# Mutations in a minibinder against an Fe-S metabolism associated protein

The target was an Fe-S metabolism associated domain-containing protein from Alphaproteobacteria.

Target sequence: MDAGVGFVAYVGCGAHRIGFNRTRVVIMTFEQIKDMLAMVDAPADKLEMVMDLGAHMPPPPADAVCGDIVGCASHAEICSKGNHFYGRADSALVRGIVAIMTAMVDGRSPDEIKKMDLAGTFSALGLPLGAGRLNGVNSMIRFLQNL

Starting binder: RRKVWLEMLKKMKDIFKKHGVSIRIQFLFLKTYAQFVNTYEAKDEEELKRVSERFVREMEQAIKDGDAENFSFNLN

Co-folded model of the target and the binder:
Amino acid sequence: MDAGVGFVAYVGCGAHRIGFNRTRVVIMTFEQIKDMLAMVDAPADKLEMVMDLGAHMPPPPADAVCGDIVGCASHAEICSKGNHFYGRADSALVRGIVAIMTAMVDGRSPDEIKKMDLAGTFSALGLPLGAGRLNGVNSMIRFLQNL
Amino acid sequence: RRKVWLEMLKKMKDIFKKHGVSIRIQFLFLKTYAQFVNTYEAKDEEELKRVSERFVREMEQAIKDGDAENFSFNLN
Repeated sequence: MDAGVGFVAYVGCGAHRIGFNRTRVVIMTFEQIKDMLAMVDAPADKLEMVMDLGAHMPPPPADAVCGDIVGCASHAEICSKGNHFYGRADSALVRGIVAIMTAMVDGRSPDEIKKMDLAGTFSALGLPLGAGRLNGVNSMIRFLQNL
Repeated sequence: RRKVWLEMLKKMKDIFKKHGVSIRIQFLFLKTYAQFVNTYEAKDEEELKRVSERFVREMEQAIKDGDAENFSFNLN
């Protein structure tokens, strides 16, 4: 039997339940992501959680303004609409990294983002990333701080 | 509300260790609880904690019953 992955989001009017079987999209705050990663002891399990976050990342709205991230080995985009951030990426791990980076800056203005220590905040998550992925993270940071 | 969030995460971690819950199921429960916290409009911290403790108890029961993937939580 299909062991489908899903979360019951609030479905419009009348929904009174939360569970696994109704939706694949979950919006979490950066602080929730940080706390969840901190409770996972094994570094490999942290990467699995990151990939899972990417798989459930909300898609950008059709009218979001998107930019390609230069310097990533695989395709990655970061998009914005108003003060909210979204993304796309081809690889599961990069997609999860985009989900984390967009959550980190969501709700913040360009001037606020320029003042943030995005590199330090990301490195504190303790993810075991190789040089290529770290270069991608730095490219995303440069993109976010030059909006 | 952050105090309650962190308290429940500690309780959930202990339950995951106690029952040997797979990492995939752990993530499903953690995401479901995060969604609950983000959407539930509690009157005060006491209500949030009471409903959160019920979430954790029902989660553990679903784990014991082998029915974790069909878990749903009544918000009323």

All structures and effects on binding were computed predictions, not measurements.

## L30->V

L30, in the binder's second helix, lay against target M36 and M39. Shortening it to valine increased predicted affinity greatly.

Valine kept both contacts while the binder shifted, bringing its F27 against target M36 and its I23 against target M49, though its first helix lost some methionine contacts. The smaller side chain may have let the second helix settle more snugly. This mutation was carried forward.

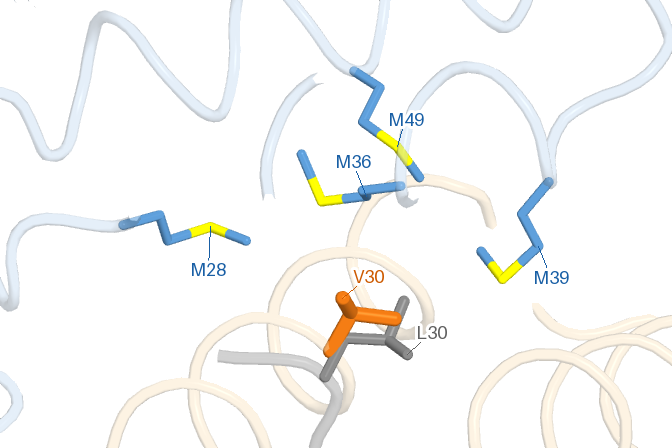
L30->V near target M28, M36, M39 and M49, with the old side chain gray, the new one orange and target residues blue. Throughout, dashed lines are the polar contacts of just the one model drawn; the description keeps to bonds found in a majority of the models.

## F71->M

Binder loop residue F71, which only grazed target F7 and F20, became methionine. Predicted affinity hardly changed, and F71 was retained.

The binder shifted, and methionine found no lasting partner. The ring had probably contributed little.

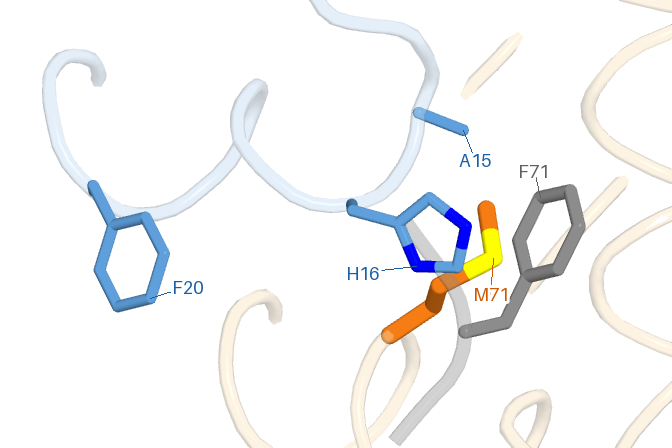
F71->M with target A15, H16 and F20.

## Q35->G

Binder Q35, in the second helix, rested on target V26. Its replacement by glycine was predicted to impair binding severely and was rejected.

Glycine scarcely reached V26, and the binder moved, its F27 and K31 both leaving target H56. Glycine offers no side chain for packing and tends to destabilize helices; either could have mattered.

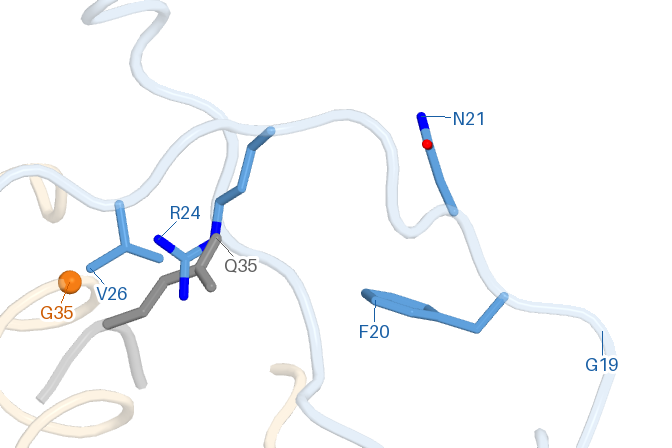
Q35->G with target G19, F20, N21, R24 and V26.

## Q35->N

The next mutant put asparagine in place of the same glutamine beside target V26. Predicted affinity stayed about level, so Q35 remained.

Asparagine also only brushed V26. The penalty for glycine therefore probably owed more to backbone flexibility or the binder's movement than to that weakened contact.

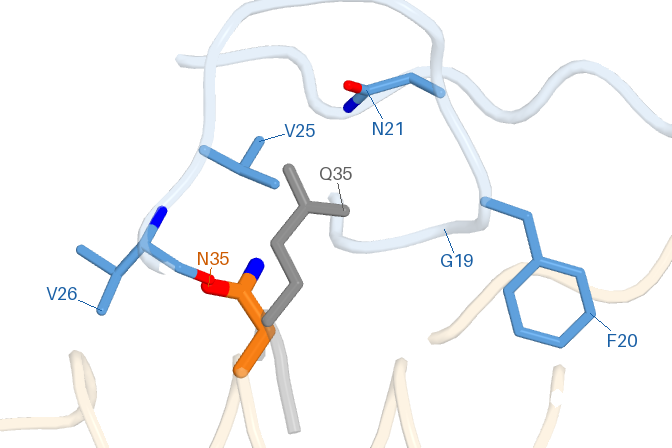
Q35->N with target G19, F20, N21, V25 and V26.

## N76->K

The binder's last residue, N76, hydrogen-bonded to the backbone of target H16. With lysine there, predicted affinity fell sharply, and the mutation was dropped.

Lysine made no stable contact, and in the shifted complex binder F27 lost target M36 and L53. The short amide may have tethered the tail in a way that a long, flexible cation could not.

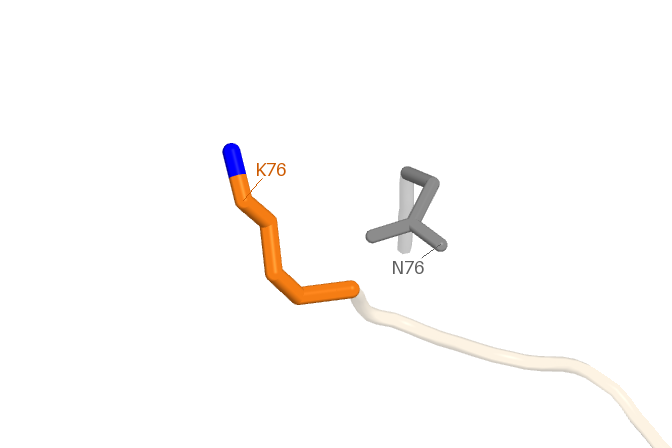
N76->K, with the old binder superimposed on the new pose and no target residue near enough to show.

## R1->S

At the binder's other end, R1 had no persistent contact with the target. Changing it to serine was predicted to improve binding, and R1->S/L30->V became the best design so far.

Serine did not engage the target either. Elsewhere, binder K13 gained a hydrogen bond to the backbone of target M39, and binder T32 met target I18. Any effect was presumably indirect, since no contact at position 1 explained it.

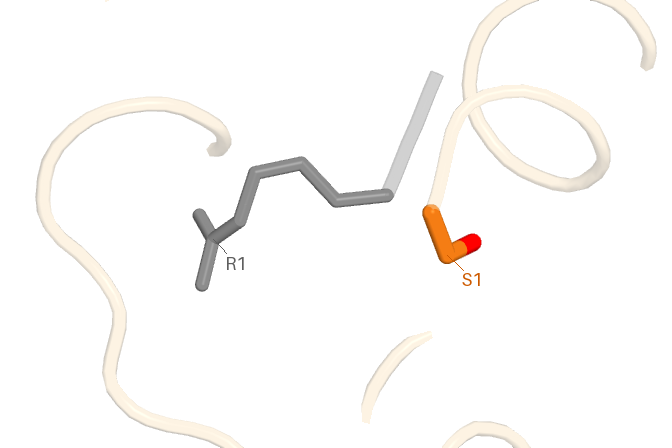
R1->S, with no target residue close enough to draw.

## Q35->L

In the best design so far, binder Q35 leaned on target F7. Predicted affinity decreased when leucine took its place, so glutamine stayed.

Leucine reached both F7 and I18 of the target, but binder I23 lost target M49, and binder F27 lost target M36 and L53. Local packing seemed to have come at the expense of packing farther along the helix.

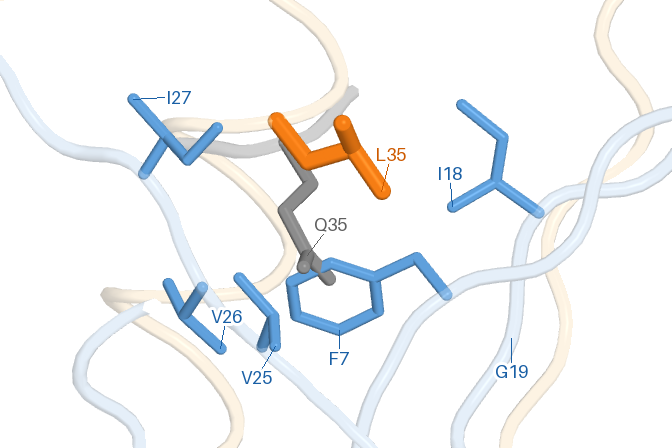
Q35->L among target F7, I18, G19, V25, V26 and I27.

## Q35->M

Methionine was then substituted for the same glutamine against target F7. This left predicted affinity much the same and was not adopted.

The F7 contact survived, as did the packing of binder I23 and F27. Since asparagine and methionine were each tolerated, shape and helix stability probably mattered more here than polarity.

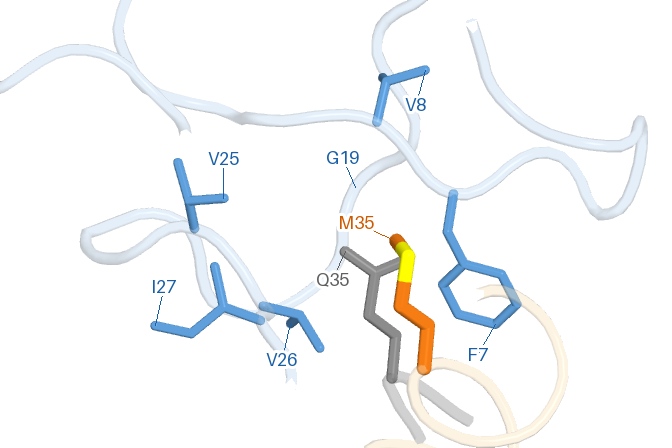
Q35->M among target F7, V8, G19, V25, V26 and I27.

## E69->F

Binder loop residue E69, in glancing contact with target F20, was mutated to phenylalanine. Predicted affinity fell, and E69 was kept.

The new ring found no stable place on the target. The binder shifted, parting its L28 and F29 from target F20 and its F27 from target H56. These losses may have outweighed the contacts gained elsewhere.

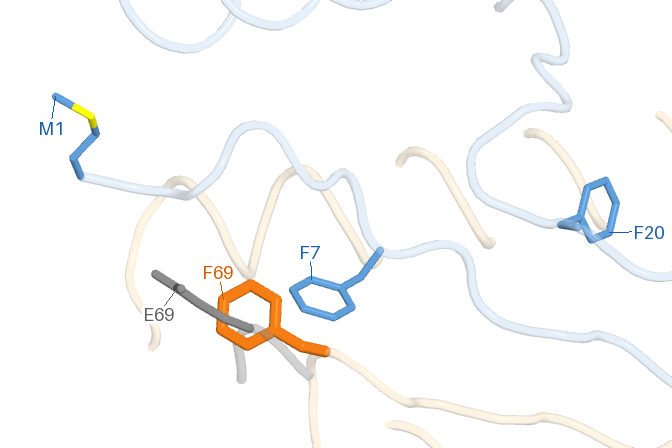
E69->F with target M1, F7 and F20.

## N38->Y

From the binder's second helix, N38 hydrogen-bonded to target Q32 and the backbone of target I27. Tyrosine at this position was predicted to impair binding greatly and was discarded.

The mutant could not be placed reliably on the target, so its contacts were uncertain. A bulky ring plausibly could not fit where a short polar group had approached the target's backbone.

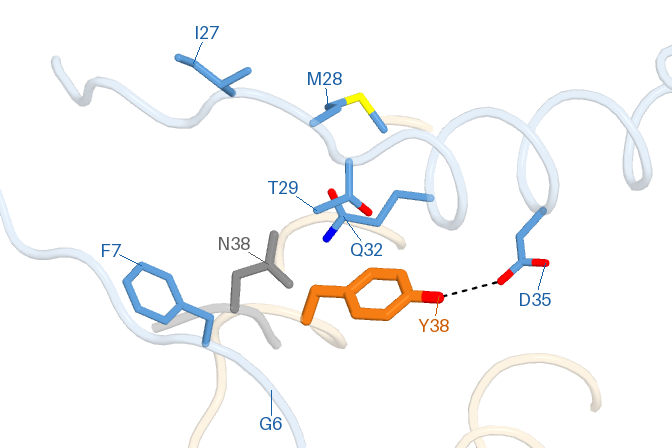
N38->Y with target G6, F7, I27, M28, T29, Q32 and D35.

## F29->L

Binder F29, also in the second helix, sat against target F20. Predicted affinity rose when it became leucine, making R1->S/F29->L/L30->V the best design so far.

Leucine had no lasting target contact, and binder L28 also left F20, while binder K31 exchanged target V26 for I27. The helix may have adjusted favorably, but the contacts did not clearly account for the gain.

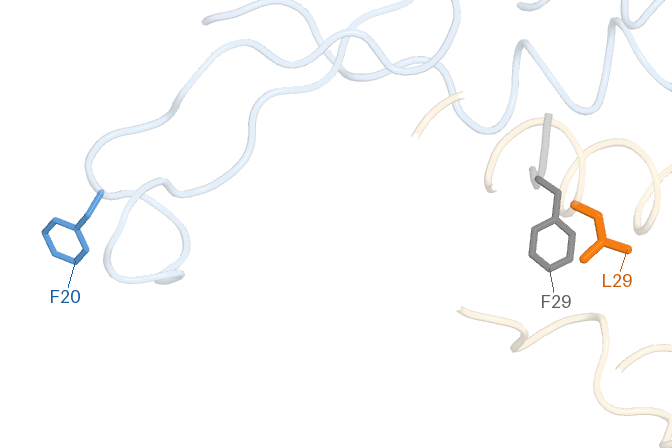
F29->L with target F20.

## K31->R

Binder K31, in the second helix, lay along target I27, M28 and H56. Arginine in its place decreased predicted affinity and was not kept.

It formed a salt bridge with target D52 and a hydrogen bond to H56, but gave up I27, and binder F27 lost target L53 and H56. The new polar bonds apparently did not repay the lost packing.

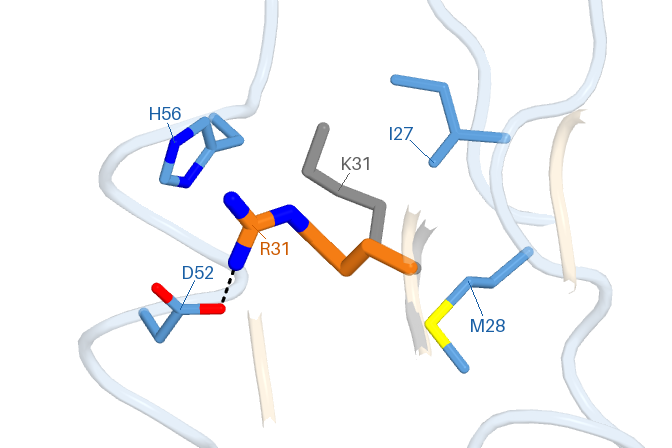
K31->R with target I27, M28, D52 and H56.

## K31->Q

Glutamine next replaced this lysine, removing the charge beside target I27, M28 and H56. Predicted affinity was essentially unchanged, and K31 remained.

Glutamine held I27 and M28 without H56, suggesting that the positive charge was dispensable.

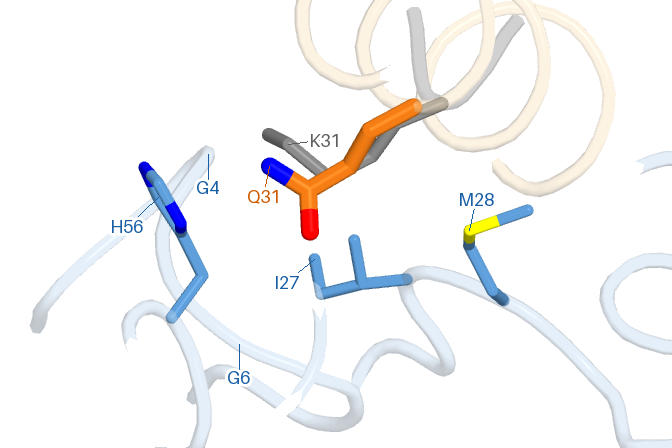
K31->Q with target G4, G6, I27, M28 and H56.

## N38->D

Binder N38, by then hydrogen-bonded to target Q32 and the backbone of target V26 and I27, became aspartate. No appreciable change in binding was predicted, so asparagine stayed.

Aspartate lost the backbone bonds but kept the one to Q32, and as the binder shifted it formed a salt bridge with target R24. Unlike tyrosine, this short side chain seemed able to trade one polar interaction for another.

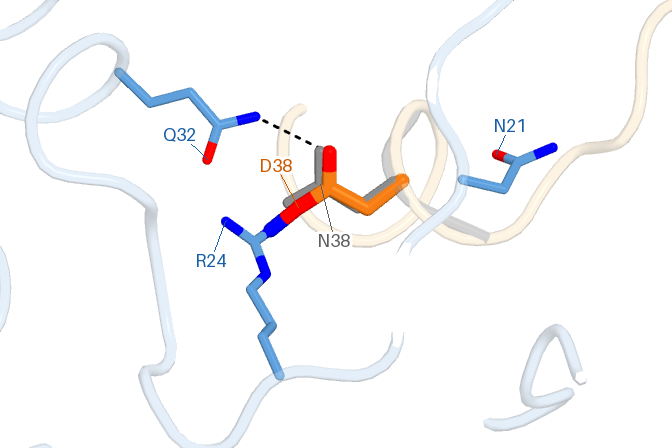
N38->D with target N21, R24 and Q32, the old binder superimposed on the new pose.

## K31->L

Binder K31, still against target I27, M28 and H56, was changed to leucine. Predicted affinity held steady, and lysine was retained.

Leucine touched the same residues, so lysine had probably served mainly through its hydrocarbon stem. The tolerated side chains all kept target I27, whereas arginine did not.

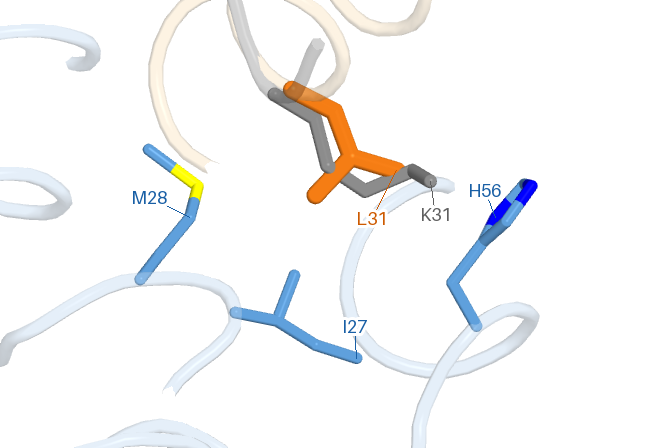
K31->L with target I27, M28 and H56.

## K17->R

K17, in the binder's first helix, had no consistent target partner in the best design so far. With arginine there, predicted affinity barely moved, and the mutation was left out.

Arginine formed a salt bridge with target D41. Such pairs often yield little net gain when water competes for the charges, as may have happened here.

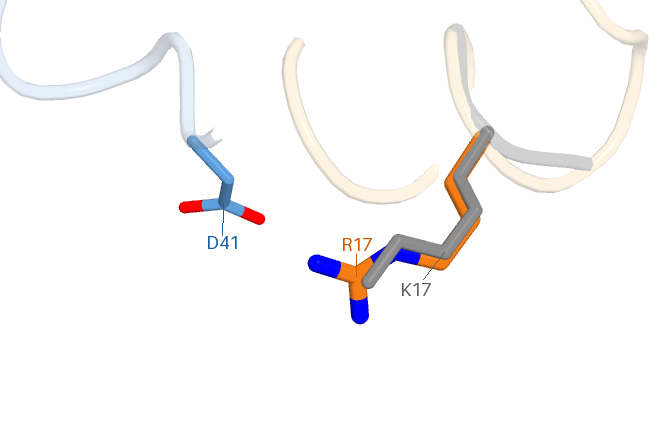
K17->R with target D41.

## What the predictions favored

The best design overall was R1->S/F29->L/L30->V, with a confidently modelled interface and far higher predicted affinity than the start.

Final binder: SRKVWLEMLKKMKDIFKKHGVSIRIQFLLVKTYAQFVNTYEAKDEEELKRVSERFVREMEQAIKDGDAENFSFNLN

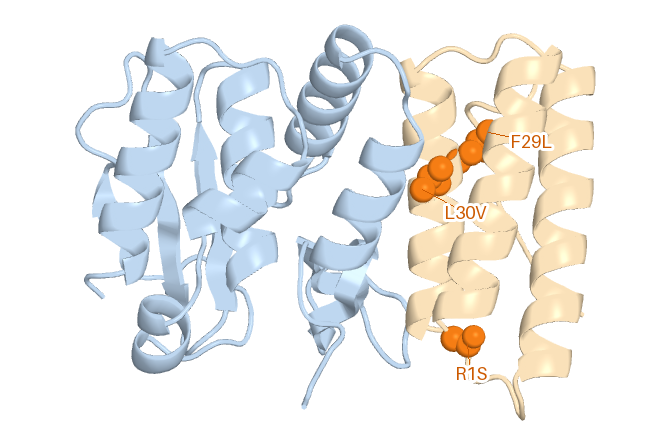
The final complex, with the target pale blue, the binder pale orange and side chains that differ from the start as orange spheres.

The predictions favored a largely nonpolar face on the binder's second helix, set against the target's methionines. Binder I23 met target D45, E48 and M49, while the ring of binder F27 spanned target M36, M49, D52, L53 and H56. At binder position 30, compact valine suited target M36 and M39 much better than leucine, and binder A34 lay against target M28. Position 31 did best with a side chain that packed against target I27 and M28, charged or not. Position 35 tolerated an amide or methionine, and position 38 favored a short polar group bonded to target Q32.

The binder's first helix completed the interface through positions that were not varied. Its R2, W5, L6 and L9 surrounded target D35, and its K13 and F16 covered target M39. The basic R2 and K13 formed salt bridges with target D35 and D41, respectively.

The predictions disfavored glycine or leucine at binder position 35, arginine at 31, tyrosine at 38, phenylalanine at 69 and lysine at 76. Most of these mutants lost some of the packing around binder F27, and no salt bridge made by a mutated residue brought a clear gain. Preserving the nonpolar fit was thus favored over adding charge pairs.